Substitutions in a nanobody directed at an archaeal hydrolase

The target is L-2-amino-thiazoline-4-carboxylic acid hydrolase from Candidatus Bathyarchaeota archaeon, possibly a single domain of it.

Target sequence: MLALLGRIVGKAVAEAVIEEYNIEKNDLEGLKTALENILPKVMQFEAALEEGKLKTRSNCPVYKKYKEWCDKGCIPMIESFARSFNPKIKVKRISREPDKCEFEFSVDT

Starting nanobody, numbered sequentially: QVQLVESGGGLVQAGGSLRLSCAASGFTISTLYMYWYRQAPGKEREWVAAINPDGSWTEYADSVKGRFTISRDNAKNTVYLQMNSLKPEDTAVYYCYVWKRRDYWGQGTQVTVSA

Predicted starting complex, target first:
């Protein structure tokens, strides 16, 4: 249930962000641009695109308050969001600690 | 309308070279990652190469590394695939591809490598 909800939300938000910010870039550069337009407004957020991979770090508060969402809904949501920029984008959680969440995005070729 | 048109395919002997071109129309490629795929008869379409918008990052399938080079000329709205040291196993229809809100595929260009 949470995974399906995550996928629906991720896609819907990505479409809205692409339209609102007139994002012309695709793939990992488009994804980076989209995240940089929305996440810094609500959390500490850093993103770096290096060697064909996008790495992100945030102080996302979900871990402390909404563990079930963090465990079951977050990755499906983030992956669905990212796949609006290339359907072959995969996401991997690098770390999850209090006040630190790290992801790595890459294109599955 | 958005269109990708490949050219430069043909018949070549093993060890030879070909340069494929993909001309884009109806949109500008300068902000977009672009890809080459290929499909041999009776096989699934497979990824060959990728290039980012300014060409600073490229990546290749293991089977073509060191022999193929993807490049782009954003002023001409065109992507290239230089194919060197061609092998019979490289025989396929080669497709240019881009994702921008949906899939766009070219019609493909045939490359045939004879022994």
């Amino acid at each position: 249930m949470l995974a399906l909800l995550g996928r629906i939300v991720g896609k819907a938000v990505a479409e809205a962000v692409i339209e609102e910010y007139n994002i012309e870039k695709n793939d990992l550069e488009g994804l980076k641009t989209a995240l940089e337009n929305i996440l810094p407004k609500v959390m500490q957020f850093e993103a770096a695109l290096e060697e064909g991979k996008l790495k992100t770090r945030s102080n996302c508060p979900v871990y402390k308050k909404y563990k079930e969402w963090c465990d079951k809904g977050c990755i499906p949501m983030i992956e669905s969001f990212a796949r609006s920029f290339n359907p072959k984008i995969k996401v991997k959680r690098i770390s999850r600690e209090p006040d630190k969440c790290e992801f790595e995005f890459s294109v599955d070729t | 309308q958005v269109q990708l048109v490949e050219s430069g395919g043909g018949l070549v002997q093993a060890g030879g070279s070909l340069r494929l071109s993909c001309a884009a129309s109806g949109f500008t490629i300068s902000t977009l990652y672009m890809y080459w795929y290929r499909q041999a008869p009776g096989k699934e379409r497979e990824w060959v190469a990728a290039i980012n918008p300014d060409g600073s990052w490229t990546e290749y399938a293991d089977s073509v590394k060191g022999r193929f080079t993807i490049s782009r000329d954003n002023a001409k709205n065109t992507v290239y695939l230089q194919m060197n040291s061609l092998k019979p196993e490289d025989t396929a229809v080669y497709y240019c591809y881009v994702w921008k809100r949906r899939d766009y595929w070219g019609q493909g260009t045939q490359v045939t490598v004879s022994a």

Nothing here has been measured; all structures and effects on binding are computed.

The first design carries W99Y in CDR3. The tryptophan lies against target F85, N86 and P87, and hydrogen bonds to target N26 through its own backbone and to the backbone of target S84. With tyrosine in its place, predicted affinity falls sharply, and the starting nanobody remains the incumbent. No reliable binding arrangement emerges; in this background, the larger ring may be needed to hold the binder in place.

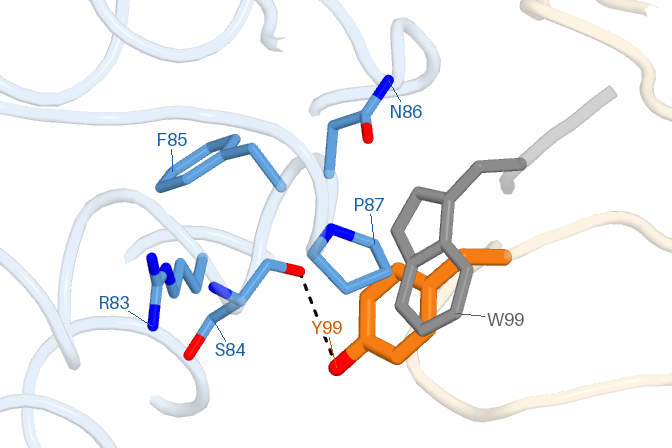
W99Y beside target residues R83 to P87, with the old side chain gray, the new one orange and the target's residues blue. These views use one predicted model apiece and draw its polar contacts as dashes; the text goes by what most predictions agree on, which may be fewer bonds.

The next design combines T31I, Y33V, P53E and Y97Q. In CDR1, T31 bonds to the backbone of target E24 and touches K25, while Y33 makes a backbone hydrogen bond to target N26 and rests on D27 and E29. P53 in CDR2 also meets target E29, and Y97 in CDR3 grazes target P87. Against the incumbent, its binding is predicted to be far worse. The complex is uncertain, although glutamate beside target E29 is one plausible source of repulsion.

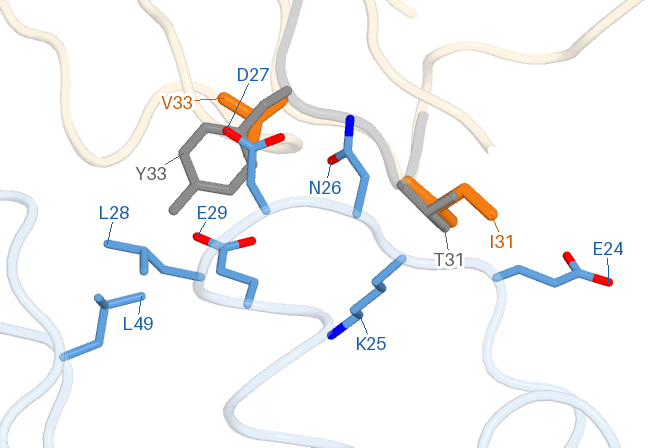
Y33V and T31I near target residues E24 to E29.

L32A and Y35F both alter CDR1, where L32 contacts target N26 and Y35 hydrogen bonds to target D27 and N86. Under this pair, modelled affinity moves steeply downward, with no dependable placement of the binder. Phenylalanine lacks the bonding hydroxyl and alanine covers less surface, so either could be responsible.

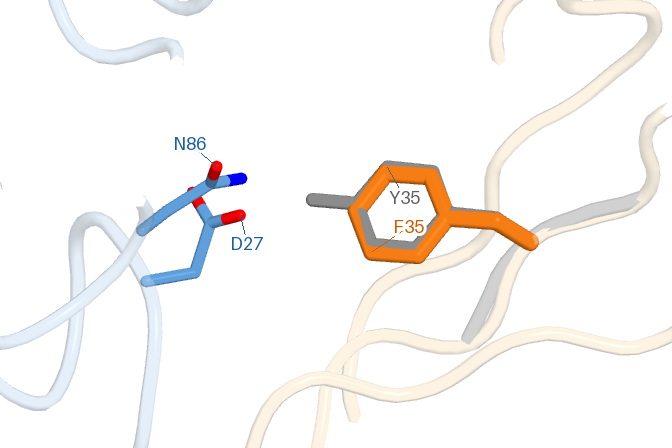
Y35F near target D27 and N86, overlaid on the earlier design's pose.

L32Q, Y35N, P53E and Y97M together replace the binder's contacts with target N26, D27 and N86, E29, and P87, respectively. When they are introduced, predicted affinity drops greatly. The structure is unresolved; asparagine may be too short to make the tyrosine's bonds, but its effect cannot be separated from the others.

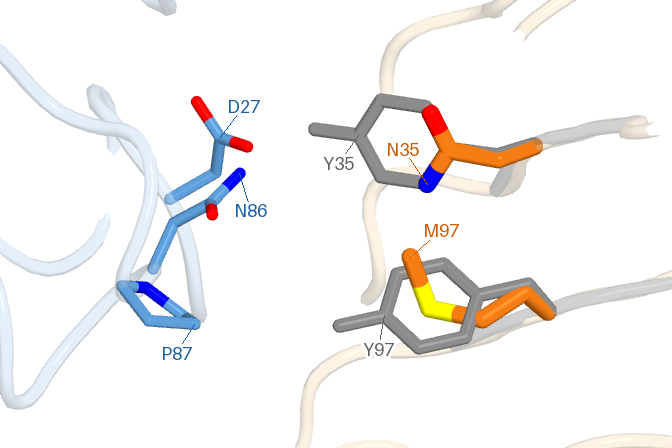
Y35N and Y97M near target D27, N86 and P87, overlaid on the earlier design's pose.

Y33L and Y97F exchange the tyrosine lying on target D27 and E29 and the one skimming target P87. This variant is predicted to bind far worse than the incumbent and has no convincing docked structure. Leucine offers nothing polar to the two carboxylates, which may contribute.

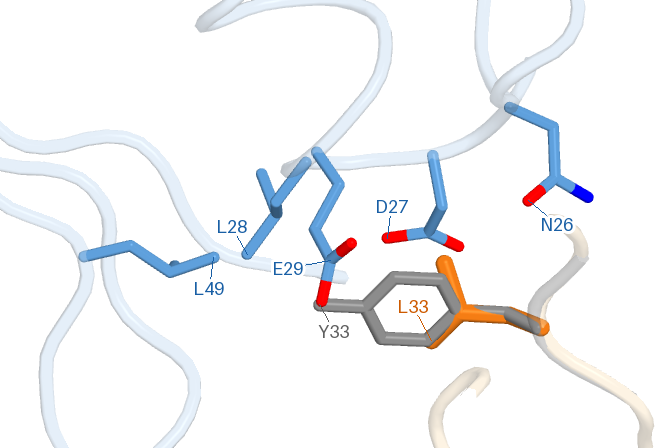
Y33L near target residues N26 to E29, overlaid on the earlier design's pose.

W57H changes only the CDR2 tryptophan that rests on the target loop at E51 and G52. Under it, computed affinity moves downward, plainly though less steeply than in the preceding designs. The binder's position becomes uncertain, perhaps because this background depends on the surface that the larger ring covers.

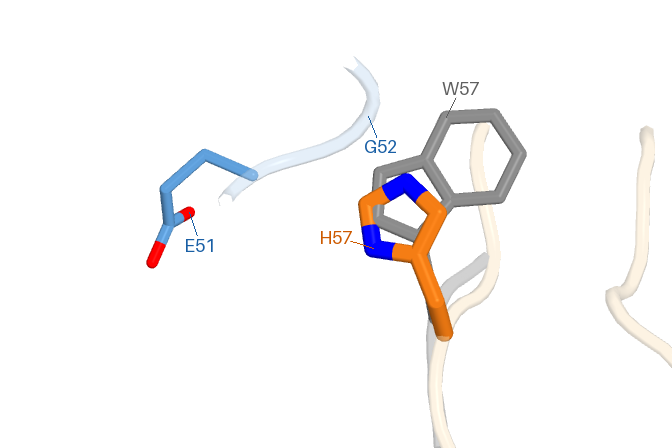
W57H beside target E51 and G52.

L32M and Y33D replace neighbors that both contact target N26, the tyrosine also lying on D27 and E29. With both in place, predicted affinity falls a long way. No trustworthy complex is obtained, but an aspartate facing two acidic residues would be expected to repel them.

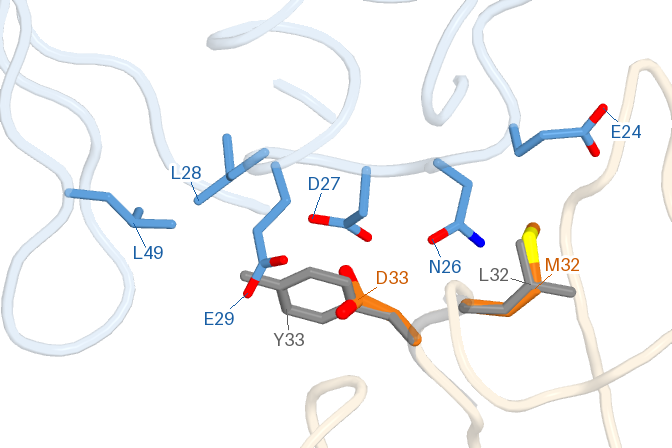
Y33D and L32M near target E24 and N26 to E29, overlaid on the earlier design's pose.

P53F and W57K alter the CDR2 contacts with target E29 and with target E51 and G52. Compared with the incumbent, still the starting nanobody, computed binding is far worse. The binder finds no settled position. Lysine might complement target E51, but any such benefit seems outweighed by the lost ring or the added bulk at binder position 53.

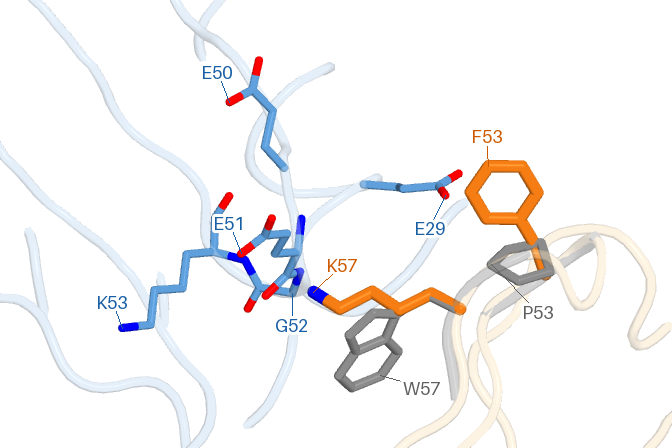
W57K and P53F near target E29 and E50 to K53, overlaid on the earlier design's pose.

Y33R and P53L replace the tyrosine on target D27 and E29 and the proline on target E29. Under them, predicted affinity moves upward, and this design becomes the incumbent. R33 keeps the backbone bond to target N26, touches L28 and forms salt bridges with D27 and E29, while L53 spans target K25 and E29. A positive charge suits this acidic patch and leucine extends the packing, so both may contribute.

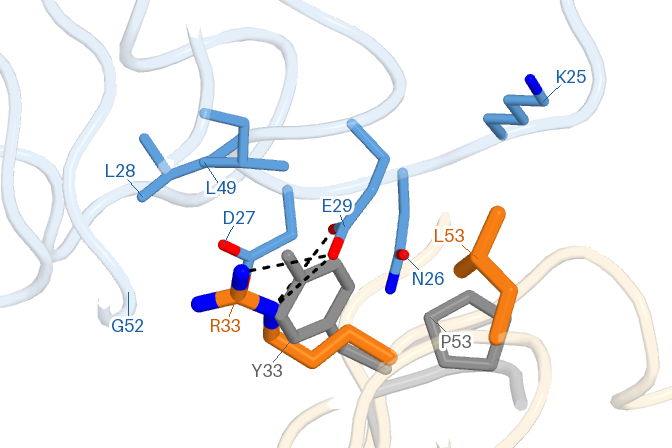
Y33R and P53L beside target residues K25 to E29.

Y97R replaces a tyrosine that now only brushes target N86. When it is added to the new incumbent, predicted affinity falls sharply and the binding geometry becomes unclear. So light a contact does not explain the loss, although arginine might be repelled by nearby target K88.

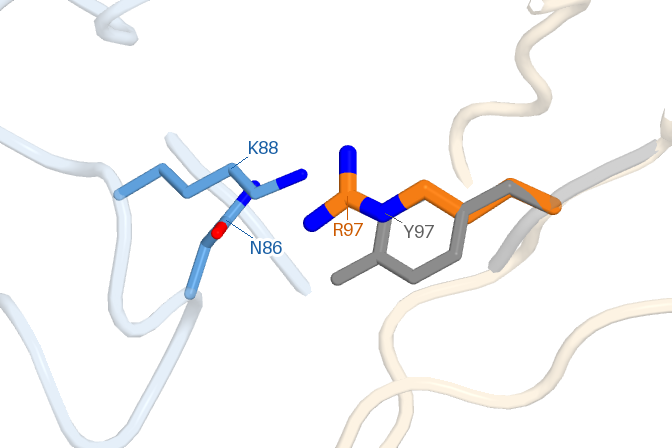
Y97R near target N86 and K88, overlaid on the earlier design's pose.

The following design carries T31K, R33Y, S56T and W99L. T31 contacts target E24 and K25, R33 pairs with target D27 and E29, S56 in CDR2 has no persistent partner, and W99 covers target F85 to P87. Its binding is predicted to be far worse, and no reliable complex forms. Losing the salt bridges and the aromatic ring could each matter, but no substitution is isolated.

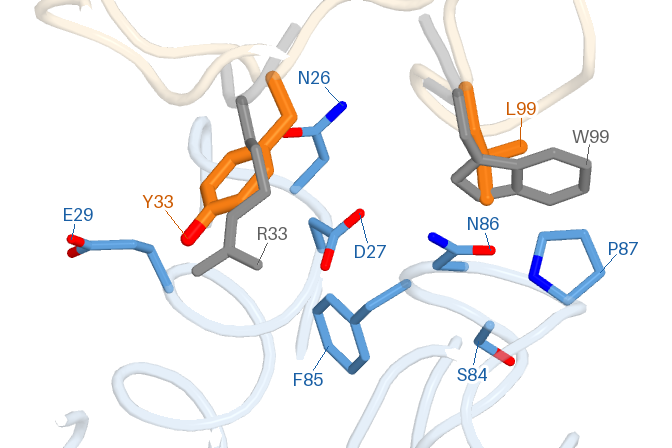
R33Y and W99L near target N26, D27, E29 and S84 to P87.

Y35Q removes a tyrosine that hydrogen bonds to target D27. Under it, modelled affinity moves far downward. Q35 makes only glancing contact with target D27 and N86, and binder R33 loses its salt bridge to target E29. The shorter, neutral side chain apparently gives up a bond without gaining another partner.

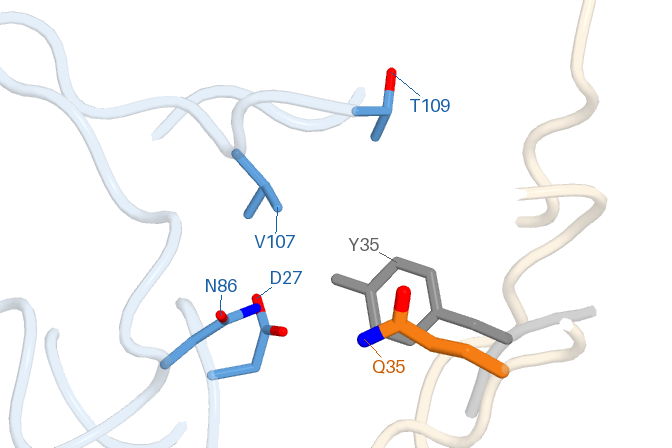
Y35Q near target D27, N86, V107 and T109.

W99D replaces the ring that covers target F85 to P87 and, in this incumbent, bonds to the backbone of target S84 and F85. With aspartate there, predicted affinity drops heavily, leaving no credible bound structure. A small, charged group is probably a poor match for phenylalanine and proline surfaces.

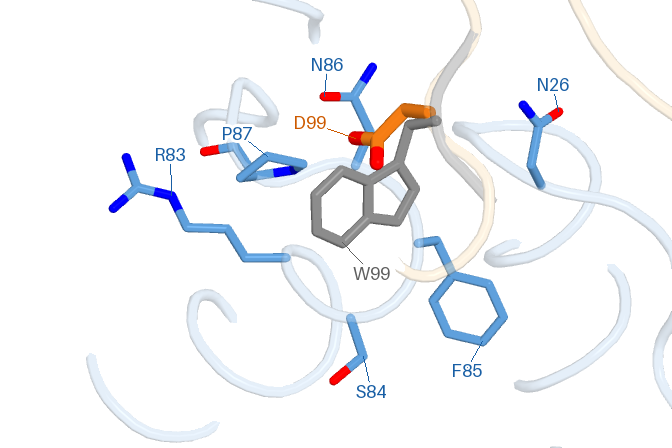
W99D near target N26 and R83 to P87, overlaid on the earlier design's pose.

T31D, L53Q, W99M and K100V come together. T31 meets target E24 and K25, L53 meets target K25 and E29, W99 covers target F85 to P87, and K100 in CDR3 just reaches target E24. Against the incumbent, binding is computed to be far worse. The placement is doubtful; an acid beside target E24 and the missing aromatic ring are both possible causes.

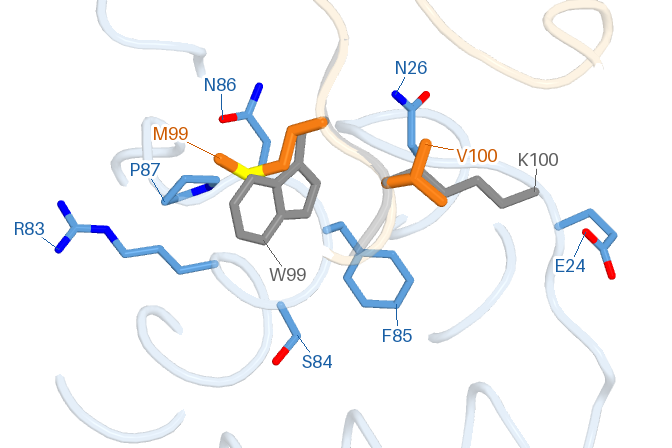
W99M and K100V near target E24, N26 and R83 to P87, overlaid on the earlier design's pose.

W99Y now returns in the background of R33 and L53, again replacing the ring on target F85 to P87. Under it, predicted affinity moves upward, giving a new incumbent. Y99 retains that packing and the backbone bond to target N26, but loses the bonds to target S84 and F85. The contacts do not explain the gain. Since the same substitution fares badly in the starting nanobody, R33 and L53 may anchor the binder enough to accommodate a smaller ring.

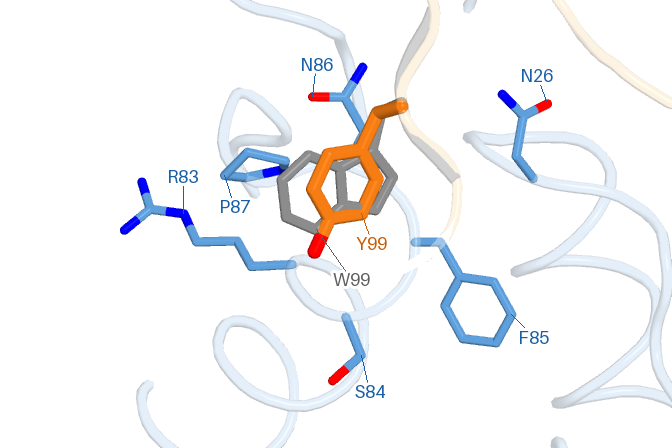
W99Y beside target N26 and R83 to P87.

Another design combines T31K, Y35E, W57H and K100R. T31 and K100 both bond to the backbone of target E24, Y35 bonds to target D27 and touches V107, and W57 rests on target E51 and G52. With these substitutions, predicted affinity rises, and all four pass into the incumbent. K31 forms a salt bridge with target E24 and E35 with target K88, H57 keeps the loop contact, and R100 scarcely reaches target E24. Elsewhere, binder Y37 gains a hydrogen bond to target K88 and binder N52 one to target E29, while R33 gains target V107 but loses L28 and the bridge to E29. The new charge pairs plausibly drive the gain, though neither is tested alone, and W57H, earlier unfavorable by itself, may simply be tolerated.

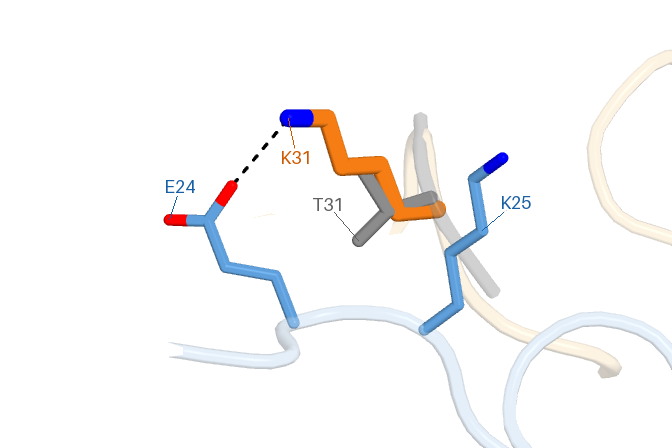
T31K beside target E24 and K25.

The next design carries L32V, R33F, L53I and R100W. L32 contacts target N26, R33 pairs with target D27, L53 lies on target K25 and E29, and R100 grazes target E24. Its binding is predicted to be far worse than the incumbent's, with no dependable complex. Removing two positive charges near an acidic surface is a likely contributor.

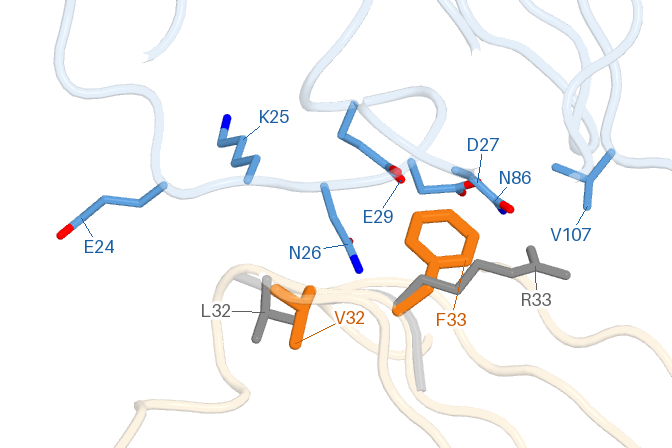
R33F and L32V near target E24 to D27, E29, N86 and V107, overlaid on the earlier design's pose.

The best design overall therefore carries T31K, Y33R, Y35E, P53L, W57H, W99Y and K100R. It is predicted to bind far better than the starting nanobody, with a confidently modelled interface.

Its sequence is: QVQLVESGGGLVQAGGSLRLSCAASGFTISKLRMEWYRQAPGKEREWVAAINLDGSHTEYADSVKGRFTISRDNAKNTVYLQMNSLKPEDTAVYYCYVYRRRDYWGQGTQVTVSA

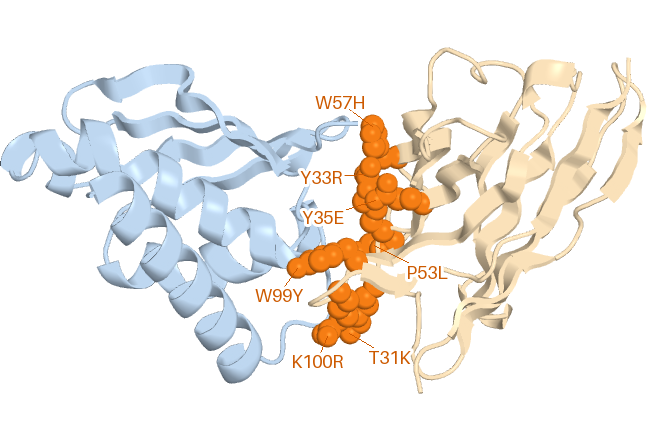
The final complex, with the target pale blue, the binder pale orange and side chains that differ from the start as orange spheres.

The predictions favor a binder that meets the target's acidic stretch from E24 to E29 with positive charge, from lysine at position 31 and arginine at 33, supported by leucines at 32 and 53 and a hydrogen bond from N52. Target K88 is matched by binder E35 and Y37. Position 99 favors an aromatic ring over target F85 to P87, with tyrosine preferred only in the background of R33 and L53, and the backbones of binder residues 33 and 99 both bond to target N26. At the margins, a ring at 57 covers target E51 and G52, framework W47 rests on target T109, and binder R101 pairs with target E19.

The predictions disfavor aspartate at 99, glutamine at 35 and arginine at 97, each tested alone. With less certainty, because they appear only in combinations, they also argue against acids at 31, 33 or 53, nonpolar residues at 33 and aliphatic residues at 99.